# Fitting a nanobody to a strand and loop surface of GrpE

This site on GrpE, here a protein from a marine sediment metagenome, poses a mixed chemical problem. Methionine, phenylalanine and proline lie close to amide and acidic side chains across a set of short strands and loops. A binder has to cover the nonpolar groups while giving partners to any polar groups it takes out of water.

Target sequence: MLRKDEAAGAENADALLKGIRIIYDQMLDILKSHGVEQIKALGETFNPALHEAMMQKAEPDRKENIVLEEFQKGYKINDRVIRPSKVIVNTLTSEQVAQQQEQEEADLQEQTTDEPTNTD

Starting nanobody (VHH): QVQLQESGGGLVQPGGSLRLSCAASGSVGGIKFMGWYRQPPGKQREWVATIFRSGEINYADSVKGRFAISRDNAKNTVYLQMNDLKPEDTAVYYCNALLYYGISWGQGTQVTVSS

Modelled complex:
Amino acid sequence: MLRKDEAAGAENADALLKGIRIIYDQMLDILKSHGVEQIKALGETFNPALHEAMMQKAEPDRKENIVLEEFQKGYKINDRVIRPSKVIVNTLTSEQVAQQQEQEEADLQEQTTDEPTNTD
Amino acid sequence: QVQLQESGGGLVQPGGSLRLSCAASGSVGGIKFMGWYRQPPGKQREWVATIFRSGEINYADSVKGRFAISRDNAKNTVYLQMNDLKPEDTAVYYCNALLYYGISWGQGTQVTVSS
Repeated sequence: MLRKDEAAGAENADALLKGIRIIYDQMLDILKSHGVEQIKALGETFNPALHEAMMQKAEPDRKENIVLEEFQKGYKINDRVIRPSKVIVNTLTSEQVAQQQEQEEADLQEQTTDEPTNTD
Repeated sequence: QVQLQESGGGLVQPGGSLRLSCAASGSVGGIKFMGWYRQPPGKQREWVATIFRSGEINYADSVKGRFAISRDNAKNTVYLQMNDLKPEDTAVYYCNALLYYGISWGQGTQVTVSS
């Protein structure tokens, strides 16, 4: 069996997983105190200094060049990349980018013209 | 598929220059960007420069002002002009290209900066 203790089923597995998570979090805190940081990737703008793109996807509802998925976490020490994050990047056509820019501009105009007024 | 062929590596004295080329062939229309990486002796591979299909260019801090990436769209070739070379620039230089379904790497070309 994968467990050393007398197994009572899911309850013992849950306790082991929680204990492993606590130790993992403590190890991450120790590494961070020594300057090791996980590279932020998911939802960030793709940056070839931090991220290694493995493939493209087209999600028109997301910004061009945003990181859509992270296959492998990356790490840096004191701003020096040890290992880049391995990611999937959003790739839109020029037409799709132009449509996003038109929608963004229209939303900005609506926001500025529809600001609430203080009336007493 | 995309095949990448690097060329232009060699032995050069400190302060010298080299120009690397990376010719892409095959199904090149889906390439989002091409880039250069290098692996110094006994060290991990590190990013050098990227040129996107849009024309946007990014450089690693260690090469800014000394290296210039460019592209010839008619030849599907990306270049890396390396000026003011230093011994720490010694590495195997790799070209890559991001495709829709994956990434393609070249075989690498050796650059050695030594007196």

Numbering runs sequentially along each chain and follows no antibody scheme. Every structure and effect described here comes from computation rather than measurement.

At the start, the binder's CDR1 reaches target Gln56, Glu64, Asn65 and Val89 to Thr91, while CDR3 lies along target Ala53 to Gln56. Binder Phe33, Trp47 and CDR2 cover the loop bearing target Phe46, Pro48 and Ala49, and binder Arg45 pairs with target Glu52. Each mutant is made from, and compared with, the working design, meaning the best one so far.

## CDR1 and the polar cluster

The double mutant G30S, K32L is predicted to bind far more weakly. Binder Gly30 has a backbone hydrogen bond to target Gln56. Binder Lys32 forms a salt bridge with target Glu64, hydrogen-bonds to Asn65, Thr91 and the Asn90 backbone, and rests against Gln56, Val89 and Thr91. Leucine cannot supply those polar bonds, but the mutant has no reliable placement, and this pair alone cannot separate the two mutations.

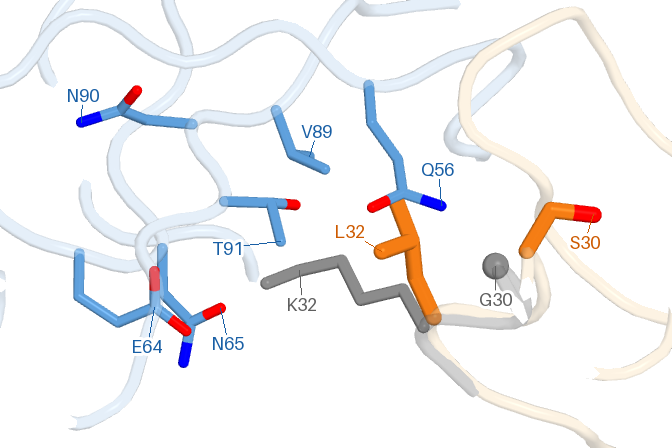
G30S and K32L laid onto the working design's pose, with old side chains gray, new ones orange, and target Gln56, Glu64, Asn65 and Val89 to Thr91 blue. In every panel, a dashed line is a polar contact in that particular model; the text follows the consensus of the predictions, so the two can differ.

F33I gives a poorer predicted binder. Binder Phe33 lies against target Phe46 and Ala53, whereas isoleucine only grazes target Thr91, probably lacking the ring's reach. Binder Lys32 also loses its Gln56 and Val89 packing and its Thr91 hydrogen bond. New contacts, from Lys32 to the target Leu92 backbone and from binder Tyr100 to target Lys57, apparently do not compensate.

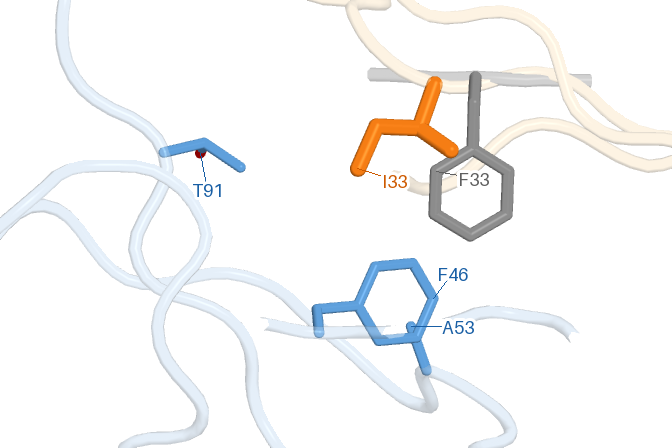
F33I with target Phe46, Ala53 and Thr91.

## CDR2 and the proline loop

With E56K, the nanobody is predicted to bind more weakly. Binder Glu56 has no steady partner on the target, and the mutant's placement is uncertain, so the contacts do not explain the cost of reversing this charge.

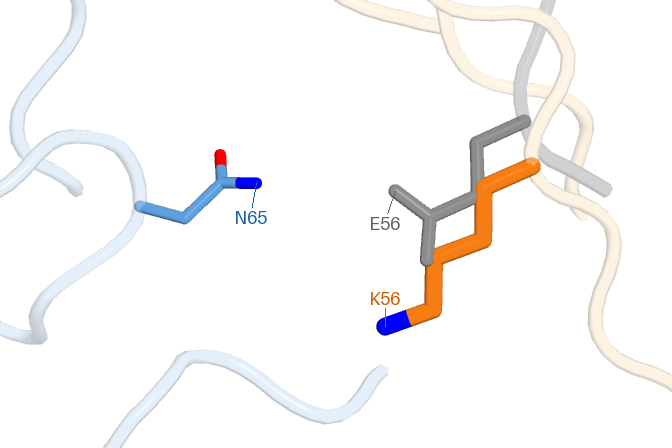
E56K with target Asn65.

N58Y together with G102V makes a much poorer predicted binder. Binder Asn58 sits against target Pro48, while Gly102 in CDR3 only brushes target Met54 and Met55. Both replacements add bulk and may crowd the interface, but no dependable complex emerges to show whether either does.

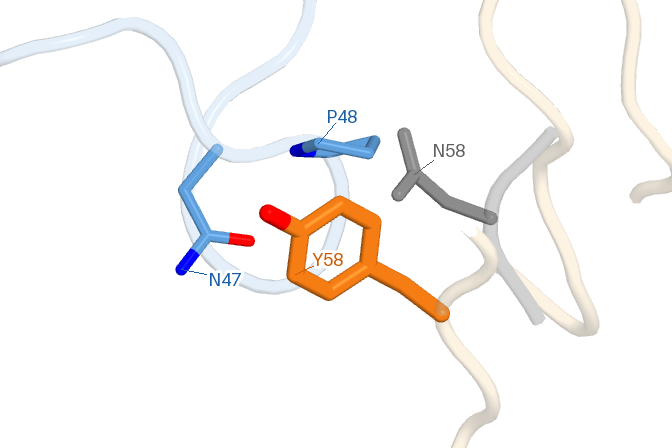
N58Y with target Asn47 and Pro48.

## CDR1 and CDR3 around target Gln56

Y100I is predicted to bind much more weakly. Binder Tyr100 pairs backbone to backbone with target Gln56 and also leans on that residue. The mutant cannot be placed with confidence. Isoleucine branches at its beta carbon, next to the main chain, and may disturb that pairing in the loop as it stands.

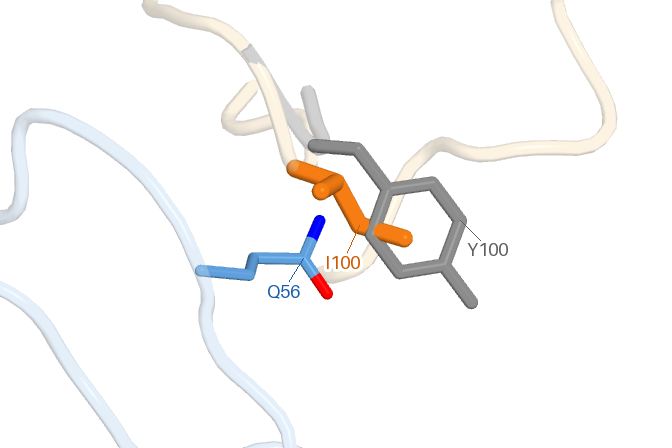
Y100I laid onto the working design's pose, beside target Gln56.

G30M yields a far poorer predicted binder. The bond from binder Gly30 to target Gln56 uses the backbone, which methionine also has, yet the mutant finds no well-defined position. CDR1 may need a conformation here that glycine adopts more easily.

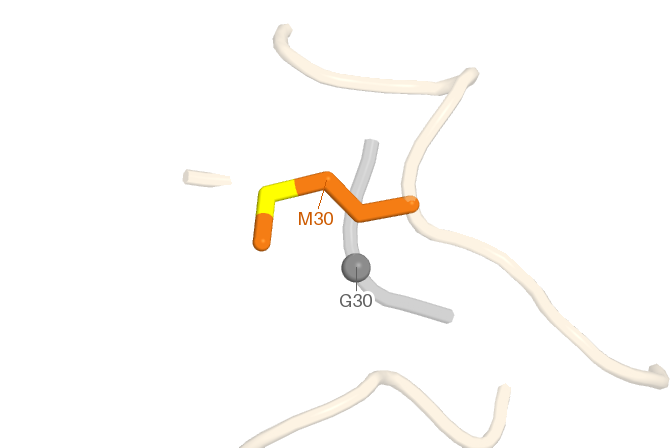
G30M, with no target residue near enough to be drawn.

On its own, K32L is predicted to bind far more weakly. Leucine offers hydrocarbon but lacks the ammonium group that suits target Glu64 and the nearby hydrogen-bond acceptors, and the complex becomes uncertain. This mutation is enough to account for the earlier loss with G30S, leaving the serine's own effect unknown.

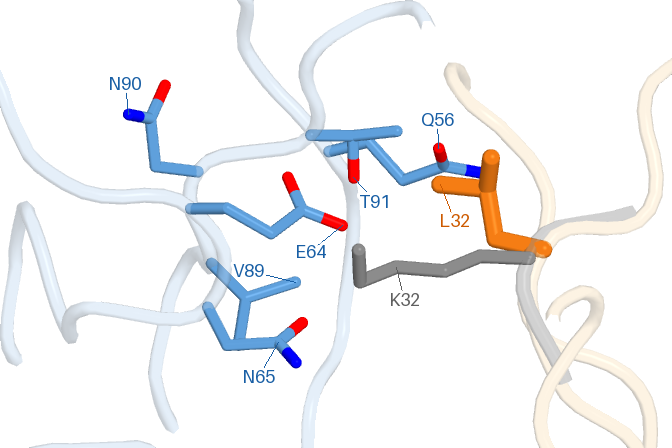
K32L laid onto the working design's pose, among target Gln56, Glu64, Asn65 and Val89 to Thr91.

Combining K32N with F33G produces a much poorer predicted binder. Asparagine is polar, but it is short and cannot form a salt bridge with target Glu64, while glycine leaves nothing to cover target Phe46 and Ala53. Either loss could explain why the mutant has no convincing fit.

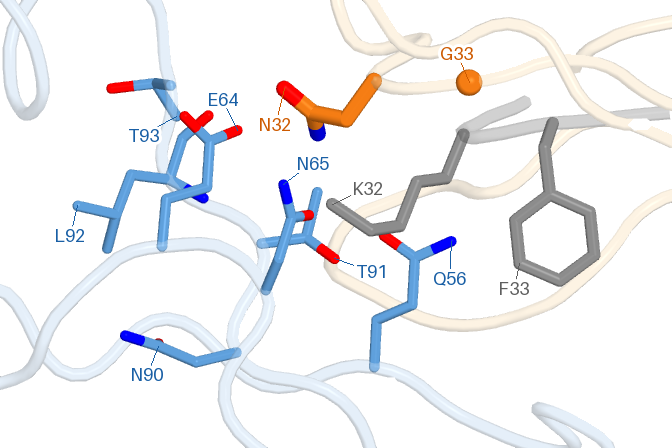
K32N and F33G with target Gln56, Glu64, Asn65 and Asn90 to Thr93.

Y100F is predicted to bind more tightly and becomes the working design. Binder Phe100 keeps both the backbone pairing and the packing with target Gln56. The tyrosine hydroxyl thus appears dispensable, although the unchanged contacts do not reveal why removing it helps.

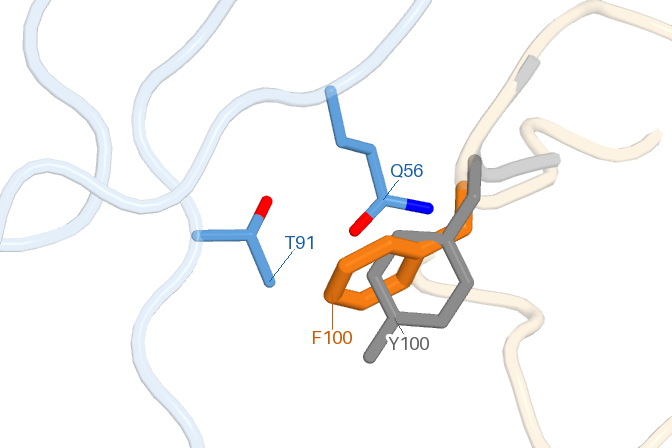
Y100F with target Gln56 and Thr91.

## The contact with target Pro48

The T50S mutant is a far poorer predicted binder. Binder Thr50 meets target Pro48, as do binder Trp47 and Asn58. Serine retains the hydroxyl and gives up only a methyl group, yet the binder's position becomes unreliable. That methyl plausibly completes a snug nonpolar seat for the proline ring.

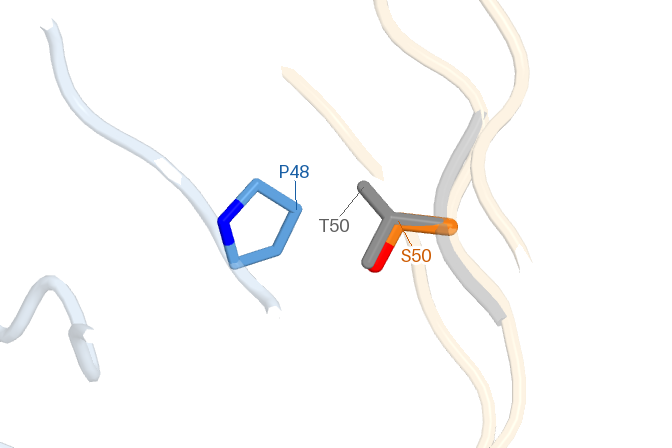
T50S laid onto the working design's pose, beside target Pro48.

## CDR3 along the methionine stretch

With L99Q and I103W, the design is predicted to bind much more weakly. Binder Leu99 bonds to target Gln56 through its backbone, and binder Ile103 lightly touches target Ala53 and Met54. Tryptophan may be too large for that spot, or glutamine may alter the loop. Without a trustworthy complex, both remain conjecture.

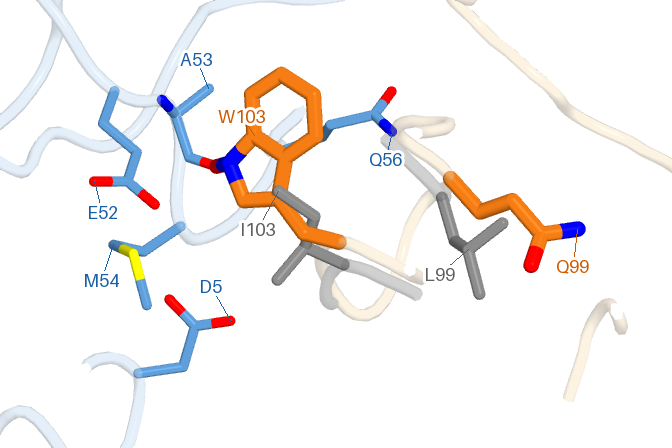
L99Q and I103W with target Asp5, Glu52, Ala53, Met54 and Gln56.

I103V makes a better predicted binder and joins Y100F in the working design. Where binder Ile103 only skims target Ala53 and Met54, valine settles against Met54. Being one carbon smaller probably lets it sit closer, an example of how trimming a side chain can improve its contact.

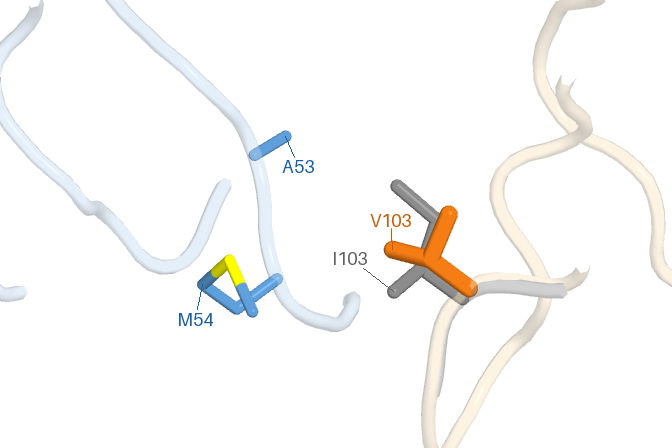
I103V with target Ala53 and Met54.

L98S is predicted to bind far more weakly. Binder Leu98 spans target Ala53, Met54, Met55 and Gln56, and its backbone bonds to Gln56. Small, polar serine presumably leaves this mostly nonpolar stretch uncovered, and the mutant has no clear binding position.

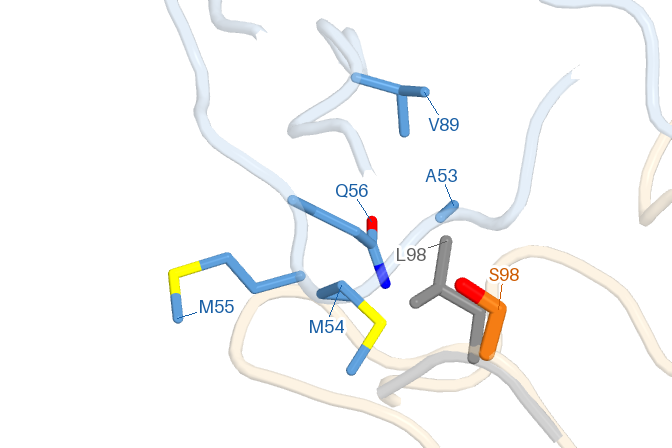
L98S laid onto the working design's pose, with target Ala53 to Gln56 and Val89.

Pairing G30H with F100T gives a much poorer predicted binder. Both binder positions keep their backbone hydrogen bonds with target Gln56, but threonine loses the packing that the ring provides. The cost could come from that loss or from replacing Gly30. In either case, preserving these hydrogen bonds is not sufficient.

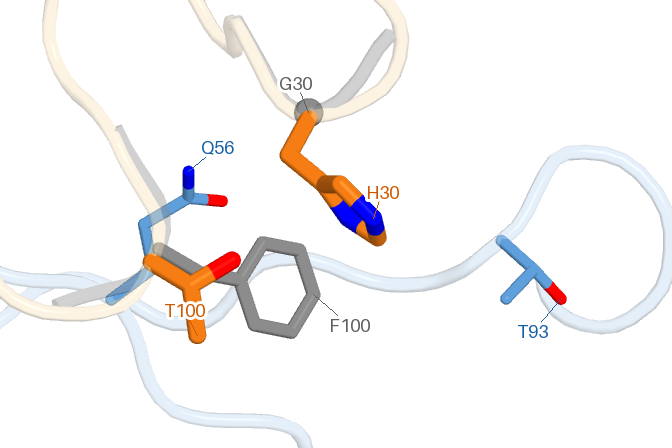
G30H and F100T with target Gln56 and Thr93.

The mutant carrying L99G and F100V is predicted to bind more tightly, and both mutations enter the working design. Binder Gly99 retains the backbone bond to target Gln56, while Val100 hardly reaches that residue. Binder Lys32 stops packing against Gln56, and binder Leu98 loses its Met54 contact and its bond to Gln56. In exchange, binder Val103 gains a backbone-to-backbone hydrogen bond with target Met54.

Glycine may free the loop to make this pairing. That could also explain why a beta-branched residue at position 100 is accepted here, when mutants with isoleucine or threonine beside Leu99 fare badly, but neither mutation is tested alone.

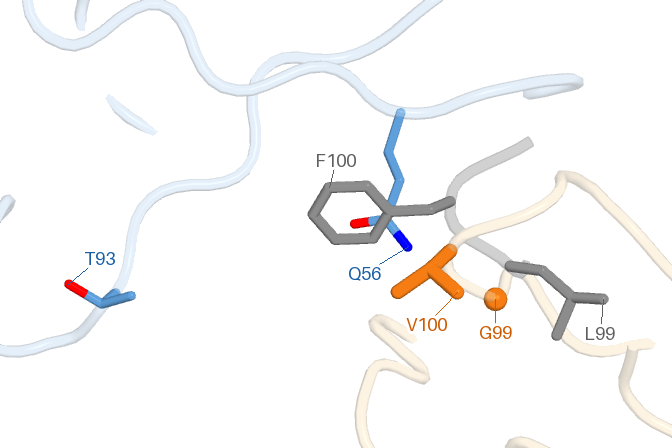
L99G and F100V with target Gln56 and Thr93.

G99K results in a far poorer predicted binder. Binder Lys99 still bonds to target Gln56 through its backbone, and binder Lys32 and Leu98 recover their lost Gln56 contacts, but the backbone bond between binder Val103 and target Met54 disappears. This reversal supports the idea that glycine permits the Met54 pairing, and that it matters more in this loop than the restored contacts.

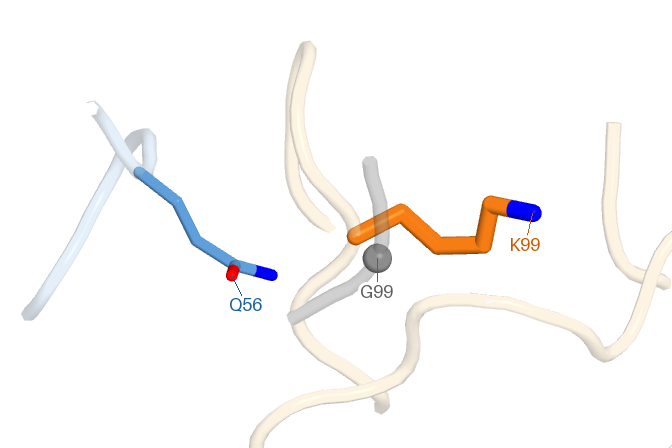
G99K with target Gln56.

After L98I, the nanobody is predicted to bind much more weakly. Binder Leu98 rests on target Met55 and Gln56, whereas its isomer only grazes Ala53 and Thr91, and the binder shifts. Binder Gly30 loses its Gln56 bond, and Lys32 loses target Asn65 and Val89. New hydrogen bonds link binder Lys32, Gly99 and Val100 to target Leu92, Thr91 and Gln56, respectively, without making up the difference. Leucine's shape seems to matter as well as its hydrophobicity.

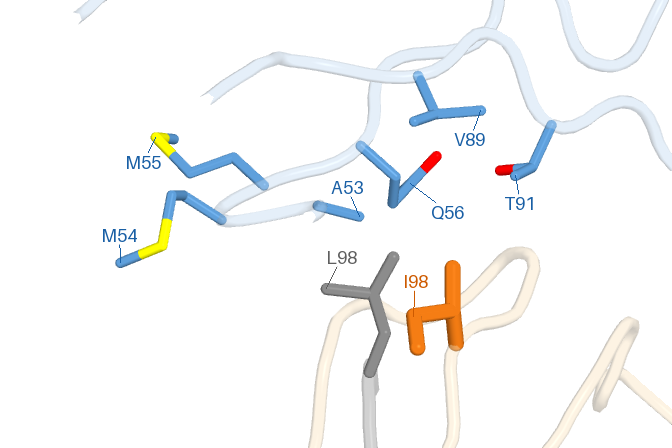
L98I with target Ala53 to Gln56, Val89 and Thr91.

G102I is a poorer predicted binder. Glycine and isoleucine alike make only glancing contact with target Met54 and Met55, so the added hydrocarbon gains no packing. The contacts leave the decline unexplained.

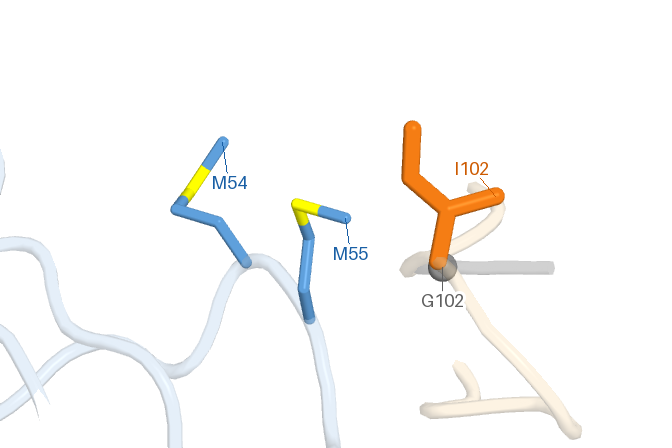
G102I with target Met54 and Met55.

## The whole interface

The best design overall carries L99G, Y100V and I103V relative to the start. It is predicted to bind far more tightly than the starting nanobody, and its interface is modelled with confidence.

Final sequence: QVQLQESGGGLVQPGGSLRLSCAASGSVGGIKFMGWYRQPPGKQREWVATIFRSGEINYADSVKGRFAISRDNAKNTVYLQMNDLKPEDTAVYYCNALGVYGVSWGQGTQVTVSS

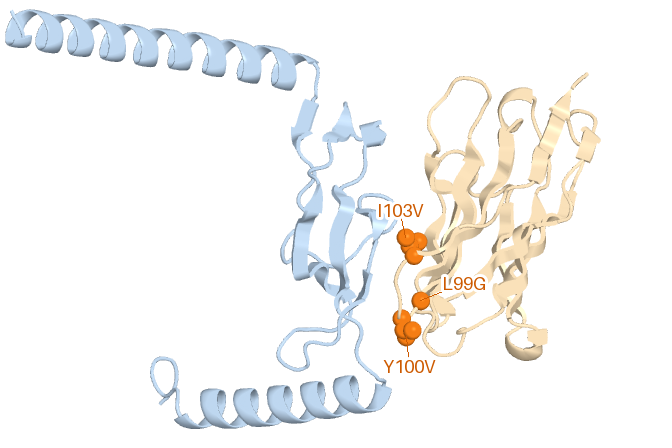
The final complex, with the target pale blue, the binder pale orange and side chains that differ from the start as orange spheres.

The predictions favor a long, positively charged side chain at binder position 32, where lysine ties together target Glu64, Asn65, Asn90 and Thr91. They also favor an aromatic ring at 33 against target Phe46 and Ala53, and leucine at 98 over target Met55 and Gln56. Around target Pro48, threonine is preferred to serine at binder position 50. Binder Trp47, Phe52 and Asn58 share that patch, though none is tested alone.

Along the target's Met54 to Gln56 stretch, the favored CDR3 is compact, with Gly99 beside Val100, glycine at 102, and Val103 meeting Met54 through both packing and a backbone hydrogen bond. In CDR1, glycine remains the preferred residue at 30.

The predictions argue against adding bulk at these glycines, neutralizing Lys32, removing the Phe33 ring or reversing the charge of binder Glu56. Even conservative swaps at Thr50 and Leu98 are best avoided, since the modelled surface appears to demand a close match in shape.